# Nanobody variants against a Priestia GK1464-like protein

The target is a GK1464-like domain-containing protein from Priestia.

Target sequence: MEYVKRETAISELTHHMDDILNKYNLQGVSVYEEEGEGNHYYLGYTVKKDDHVFMLNRPYIKDKDGKLAVEKQEWTVQGNEGETNGYTSLEDAFQKIDEIIH

Starting nanobody, numbered sequentially rather than by an antibody scheme: EVQLVESGGGVVQPGGSLRLSCAASGFTLSHYISYWYRQAAGIERELIAAIDSGGKTLYVDSVKGRFTISRDNSENTMYLQMNSLRAEDTGLYYCATLVTISPYLVRFYWGQGTLVTVSS

Predicted complex (target, then binder):
Amino acid sequence: MEYVKRETAISELTHHMDDILNKYNLQGVSVYEEEGEGNHYYLGYTVKKDDHVFMLNRPYIKDKDGKLAVEKQEWTVQGNEGETNGYTSLEDAFQKIDEIIH
Amino acid sequence: EVQLVESGGGVVQPGGSLRLSCAASGFTLSHYISYWYRQAAGIERELIAAIDSGGKTLYVDSVKGRFTISRDNSENTMYLQMNSLRAEDTGLYYCATLVTISPYLVRFYWGQGTLVTVSS
């Protein structure tokens, strides 16, 4: 696993925000972070599409110094109707979002 | 330091009522969207209610009409009024807030939870 500082992981996600906003025709995007139980951490995006808000995140694991490594290359989509997981790419996750909206 | 502290959980009979509180410190609660979640044993936590900065509320179907989320801005505190409680409402109840940290970053915070037990 490759461990990086929290700020580095967030910067990587931030770097792609404009591309994601345009590619998926979003009305808003922000980096999403959530501290989980134990050494689990979640990073991803909060997105607004049409009148819906979704959170997309993937799991990280913290080491003893607070550095983060991607635990699994799998996105979770969370919305008002609950969450679904198992999306191995952002494109697959956004396809699910489009199915929910339409 | 951002902190959320839940209180008001307890043991109640079916049909009873409880009011949960979520006291926030380190940020202004009314500036952000806030949530109540619950988690029964062996089940993933579930969103049950939300209140946005404008006071607009959202409820999942299982609690609609029985639970009311509200906020007292002068106390920096959010509430969940739970009426007509059922056994399936038993679980740990968490408050959470999605706080804007910078123009491009939001962070989800939650408390430690308060236990609600509905038993005959």

Every structure and binding outcome here comes from computational prediction, not from measurement.

## Step 1: Val106→Tyr and Arg107→Lys

In the binder's CDR3 loop, Val106 rests against target Ser30 and Tyr32 and forms backbone hydrogen bonds with Val31 and Glu33. Its neighbour Arg107 forms salt bridges with target Glu33 and Glu35 and a hydrogen bond with Tyr41, close to the like charge of Arg6.

The variant is expected to be a much weaker binder than the start. It cannot be placed reliably on the target. Tyrosine may be too bulky, or lysine may keep the charge without arginine's hydrogen-bonding geometry.

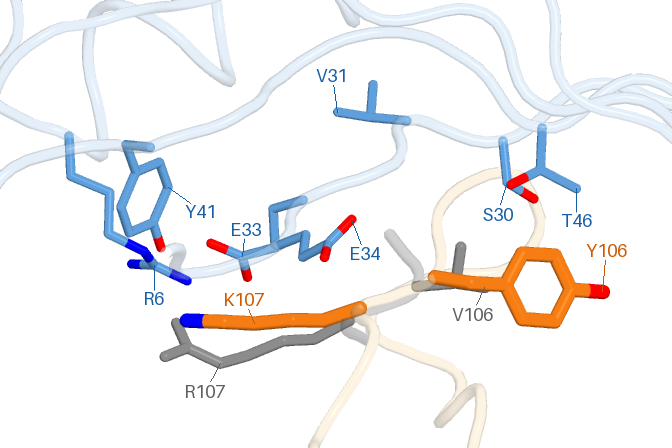
Val106→Tyr and Arg107→Lys laid onto the earlier pose, with old side chains in gray, new ones in orange, and target residues including Ser30, Glu33 and Tyr41 in blue. Each close-up shows one of several predicted models, with close polar atoms joined by dashes; only those that persist from model to model count as bonds in the text.

## Step 2: Leu98→Ser and Val106→Met

Binder Leu98 and Val106, both in CDR3, share contact with target Tyr32. Swapping them together is expected to reduce affinity sharply. No dependable bound arrangement emerges. Serine would take hydrophobic cover from the target's ring, and flexible methionine may fit poorly, but the two effects cannot be separated.

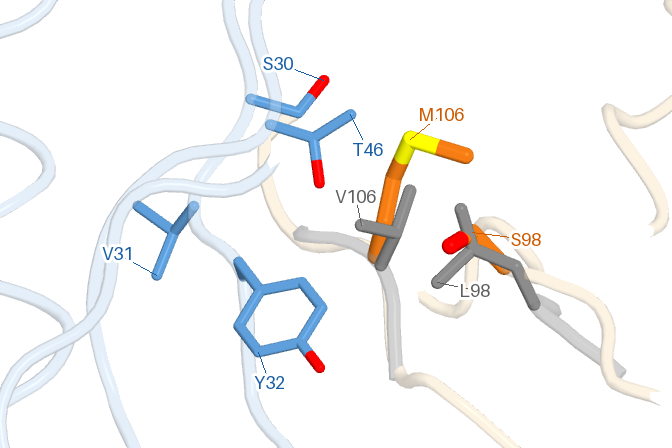
Leu98→Ser and Val106→Met near target Ser30, Val31, Tyr32 and Thr46.

## Step 3: Tyr104→Gln and Val106→Tyr

Binder Tyr104, also in CDR3, lies against Met17 on a target helix and pairs its backbone with target Val31. Binder Val106 continues that pairing along the strand.

A far weaker binder is expected, and its position on the target is uncertain. Tyrosine at 106 now appears in two poor variants, though never alone. Losing the aromatic ring beside target Met17 could matter as much.

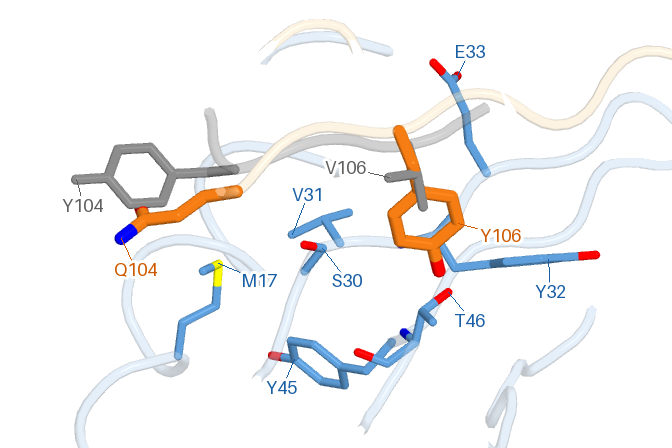
Tyr104→Gln and Val106→Tyr overlaid on the earlier pose, with target Met17, Ser30, Val31 and Tyr32.

## Step 4: Leu98→Met and Arg107→Tyr

Binder Leu98 touches target Tyr32, while binder Arg107 pairs with the acidic Glu33 and Glu35 of the same strand. These swaps are expected to reduce affinity greatly. The prediction settles on no trustworthy complex. Removing the positive charge is a plausible cause, although methionine's different shape may contribute.

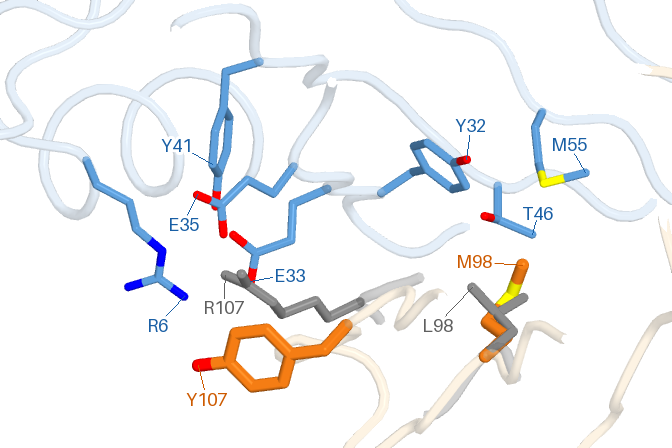
Leu98→Met and Arg107→Tyr superposed on the earlier pose, with target Tyr32, Glu33, Glu35 and Tyr41.

## Step 5: Leu98→Phe

This step changes only binder Leu98, which sits against target Tyr32. The result is expected to be a weaker binder, so the start remains the running best. The new contacts are too uncertain to read. Since phenylalanine is also hydrophobic, the loss suggests a limit on size or shape here.

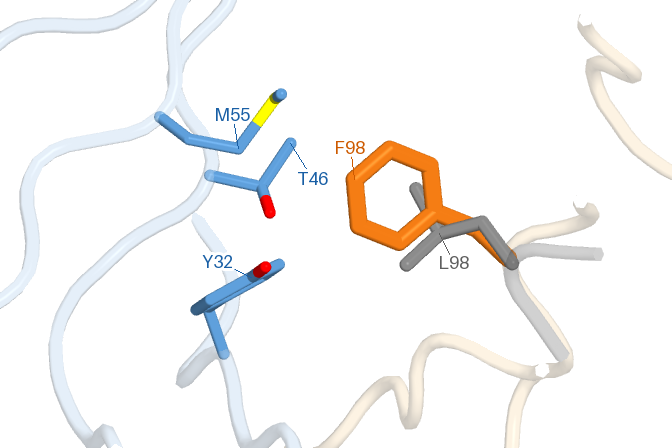
Leu98→Phe beside target Tyr32, Thr46 and Met55.

## Step 6: Val106→His

Binder Val106, in contact with target Ser30 and Tyr32, is swapped alone. Histidine is expected to enhance affinity, and this variant becomes the running best.

His106 keeps the backbone bonds to target Val31 and Glu33, and its side chain now meets target Ser30 and Thr46. Elsewhere, binder Leu47 gains contact with target Asn80 and binder Leu98 with target Met55, while binder Leu105 loses contact with target Glu33. A compact polar ring probably suits the serine and threonine hydroxyls better than valine does.

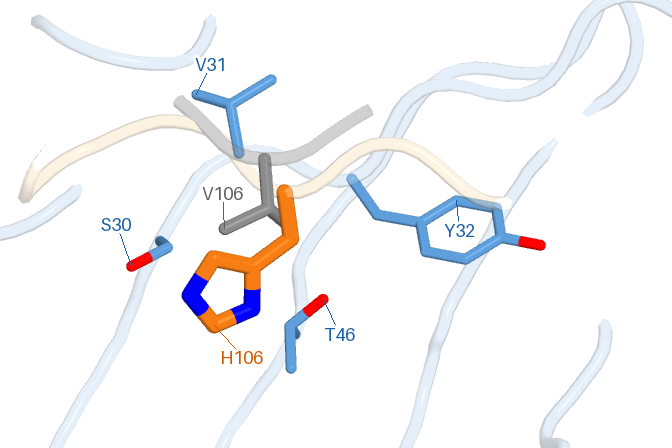
Val106→His among target Ser30, Val31, Tyr32 and Thr46.

## Step 7: Ile33→Leu and Ala50→Asn

Neither Ile33 in the binder's CDR1 nor Ala50 in its CDR2 touches the target consistently. With both swapped, the design is expected to be a stronger binder, and both changes carry forward alongside His106.

Each new residue only grazes Asn80 in a target loop, and binder framework residue Leu47 picks up target Glu81. The nanobody may sit more snugly against that loop, but such light contacts do not fully explain the gain.

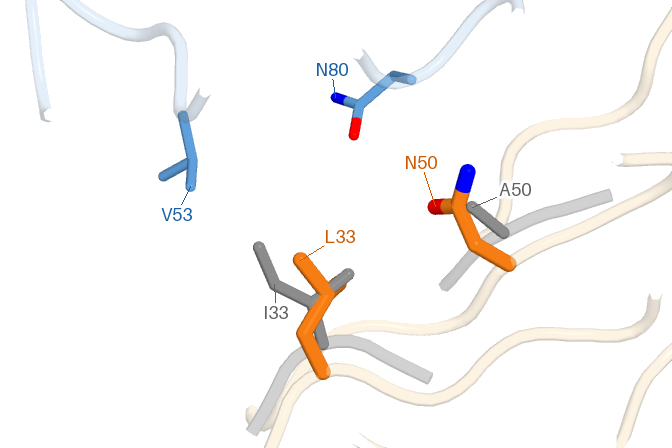
Ile33→Leu and Ala50→Asn with target Val53 and Asn80.

## Step 8: Tyr104→Ala and Arg107→His

In the running best, Tyr104 covers target Met17, and Arg107 lies along target Glu33 while forming a salt bridge with Glu35. The pair of swaps is expected to reduce affinity severely. No clear binding mode is found. Alanine removes the ring, and histidine is shorter than arginine and mostly neutral, so either could be responsible.

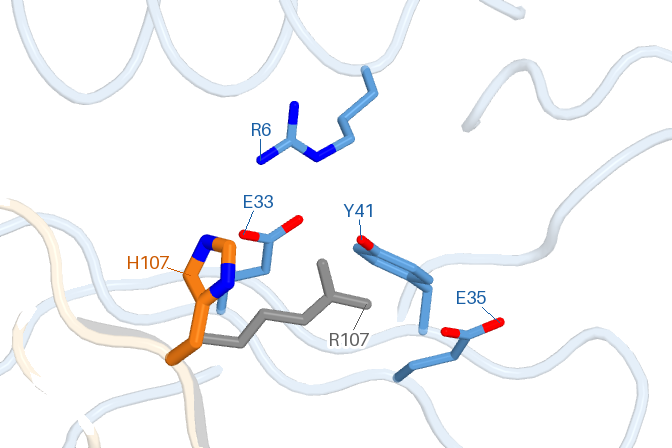
Arg107→His laid onto the earlier pose, with target Arg6, Glu33, Glu35 and Tyr41.

## Step 9: Phe108→Arg

Binder Phe108 in CDR3 nestles against target Tyr32, Glu34 and Met55, with a backbone bond to Glu33. The arginine variant is expected to be a much weaker binder.

Arg108 gains a salt bridge with target Glu34 and hydrogen bonds with Tyr32 and Gln78, but loses Met55. Among other shifts, binder Leu98 also leaves target Met55, and binder Tyr37 loses its hydrogen bond to target Gln78. The new polar contacts apparently cannot repay the lost hydrophobic packing and the cost of partly burying a charge.

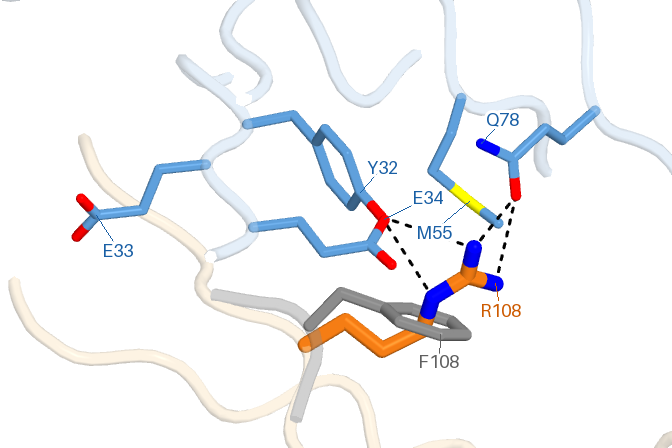
Phe108→Arg among target Tyr32, Glu34, Met55 and Gln78.

## Step 10: Leu105→Ala and Arg107→Ile

Binder Leu105 in CDR3 leans on target Val31, and binder Arg107 supplies the salt bridge to target Glu35. Together the swaps are expected to reduce affinity by a wide margin. The variant's placement is unresolved. Lost hydrophobic bulk and lost charge are both reasonable explanations.

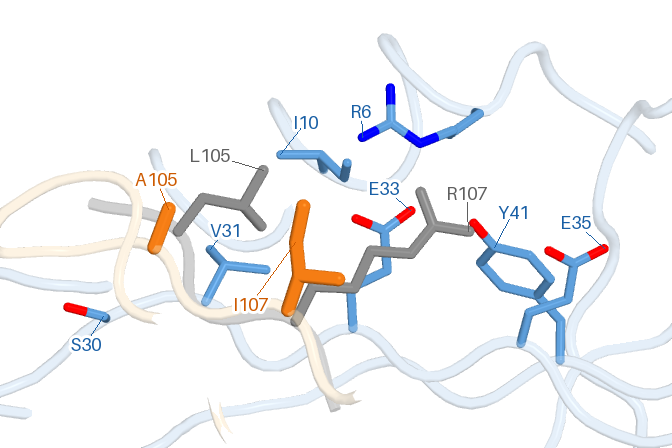
Leu105→Ala and Arg107→Ile overlaid on the earlier pose, with target Ile10, Val31, Glu33 and Glu35.

## Step 11: His106→Leu

Binder His106 lies against target Ser30 and Thr46. With leucine in its place, a weaker binder is expected, and histidine stays.

Leu106 reaches the same residues and keeps the backbone pairing. Some contacts appear elsewhere, but binder Leu47 loses target Glu81, binder Leu98 loses target Met55, and binder Pro103 loses a backbone hydrogen bond to target Ser30. Filling this space seems insufficient, and histidine's polarity or flat shape may matter.

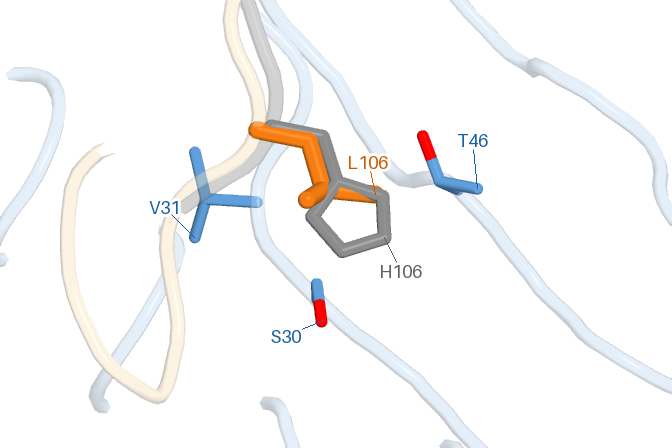
His106→Leu beside target Ser30, Val31 and Thr46.

## Step 12: Tyr104→Phe and Phe108→Tyr

One hydroxyl leaves binder position 104, by target Met17, and another arrives at 108, by target Tyr32, Glu34 and Met55. This exchange is expected to reduce affinity greatly.

Phe104 retains the old contacts, whereas Tyr108 gains a hydrogen bond to target Gln78 and loses Met55. The resemblance to step 9 casts suspicion on position 108, though this step does not isolate it.

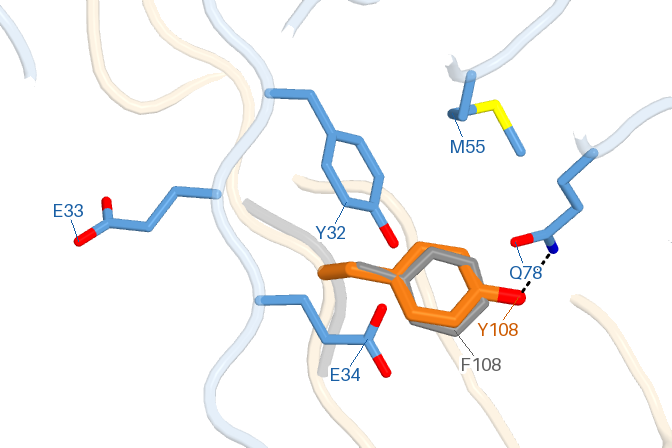
Phe108→Tyr with target Tyr32, Glu34, Met55 and Gln78.

## Step 13: Asn50→Leu and Ser102→Ala

Binder Asn50 just brushes target Asn80, and Ser102 in CDR3 has no stable target contact. The variant is expected to be a stronger binder and takes over as the running best.

Leu50 still only skims target Asn80, and Ala102 gains no steady partner. However, binder His106 now forms hydrogen bonds with target Ser30 and Thr46, and binder Leu105 reaches target Ile10. Binder Leu47 and Pro103 lose their respective links to target Glu81 and Ser30. The benefit may be indirect, through the seating of CDR3, and neither swap can claim it alone.

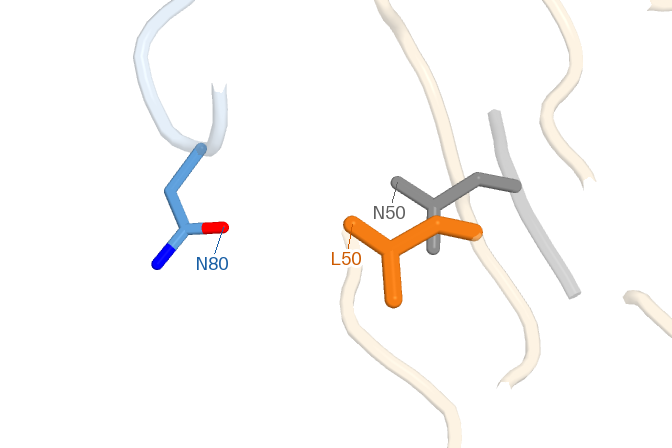
Asn50→Leu near target Asn80.

## Step 14: Leu105→Val

Binder Leu105 now spans Ile10 on a target helix and Val31 and Glu33 on the target strand. Shortening it to valine is expected to reduce affinity steeply. Val105 makes only glancing contact with those residues and with target Ser30, and binder His106 loses its hydrogen bond to target Thr46. This position appears to need leucine's reach.

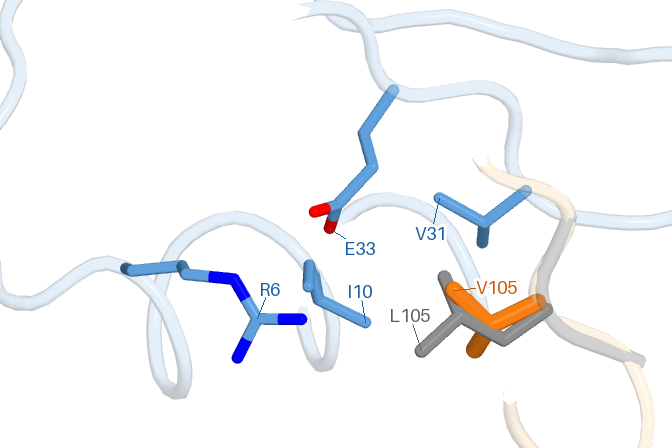
Leu105→Val among target Arg6, Ile10, Val31 and Glu33.

## Step 15: Phe108→Ser

Serine replaces the binder ring that contacts target Tyr32, Glu34 and Met55. The design is expected to be a far weaker binder. Ser108 keeps the backbone bond and still touches target Tyr32 and Glu34, but misses Met55. Binder His106 also loses its hydrogen bond to target Ser30. A small polar residue probably leaves this hydrophobic patch underfilled.

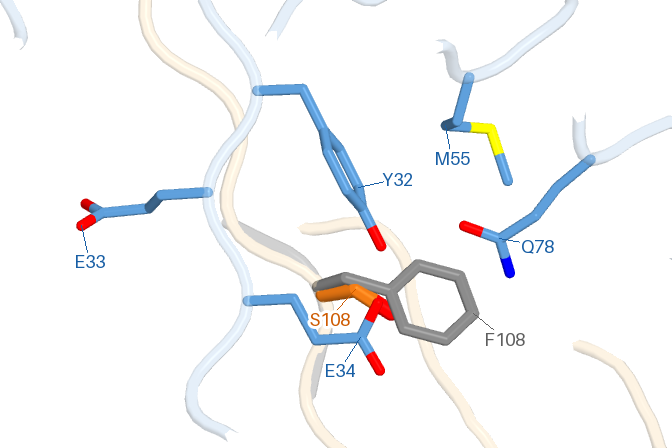
Phe108→Ser beside target Tyr32, Glu34, Met55 and Gln78.

## Step 16: Leu98→Ile and Arg107→Ile

Binder Leu98 contacts target Tyr32 and Met55, and binder Arg107 still pairs with target Glu35. Two isoleucines are expected to reduce affinity heavily, leaving the running best unchanged. The modelled complex is unreliable. Isoleucine cannot form the salt bridge at 107, and its branching near the backbone may fit poorly at 98.

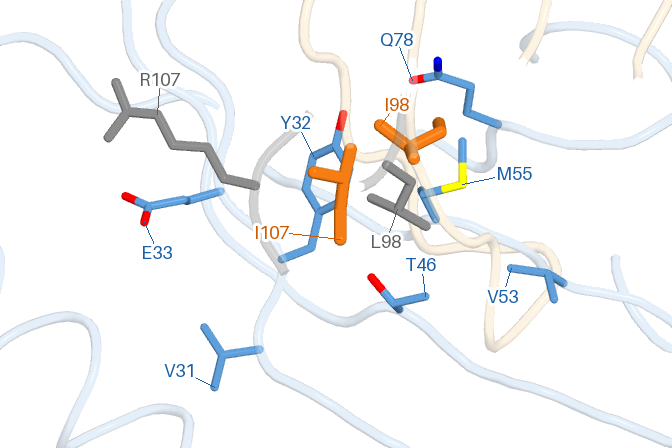
Leu98→Ile and Arg107→Ile superposed on the earlier pose, with target Tyr32, Glu33 and Met55.

## The resulting design: Ile33→Leu, Ala50→Leu, Ser102→Ala and Val106→His

The step 13 variant is the overall best and is expected to be a much stronger binder than the start.

Final sequence: EVQLVESGGGVVQPGGSLRLSCAASGFTLSHYLSYWYRQAAGIERELIALIDSGGKTLYVDSVKGRFTISRDNSENTMYLQMNSLRAEDTGLYYCATLVTIAPYLHRFYWGQGTLVTVSS

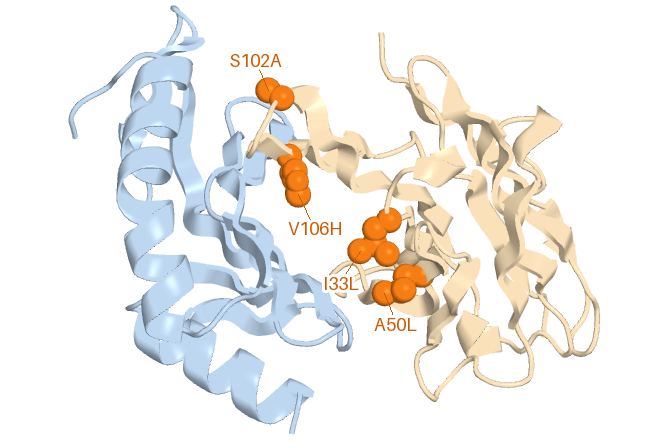
The whole final complex, with the target in pale blue, the binder in pale orange and side chains that differ from the start as orange spheres.

## What this target wants from a binder

The predictions favor a CDR3 that pairs its backbone with the target strand at Val31 and Glu33, through binder positions 104, 106 and 108. Single swaps give the clearest side-chain preferences. Leucine at 105 reaches target Ile10 and Val31, and histidine at 106 offers a polar ring to target Ser30 and Thr46. Phenylalanine at 108 and leucine at 98 cover target Tyr32 and Met55.

The favored design also keeps Tyr104 against target Met17 and Arg107 paired with target Glu35. Every variant that alters either is predicted to bind far more weakly, though each carries a second swap.

Around this core, binder Leu33, Tyr35 and Leu47 contact target Val53, Met55 and Asn80 respectively, while binder Tyr37 and Trp110 form hydrogen bonds with target Gln78 and Glu34. Leu33, Leu50 and Ala102 in the binder are supported only as parts of paired swaps.

The predictions argue against shortening 105, putting phenylalanine at 98 or using valine or leucine at 106, and less directly against tyrosine or methionine at 106. They also disfavor polar replacements at 108, where every variant tried gives up target Met55 and is expected to lose much affinity, even when it adds a hydrogen bond or salt bridge.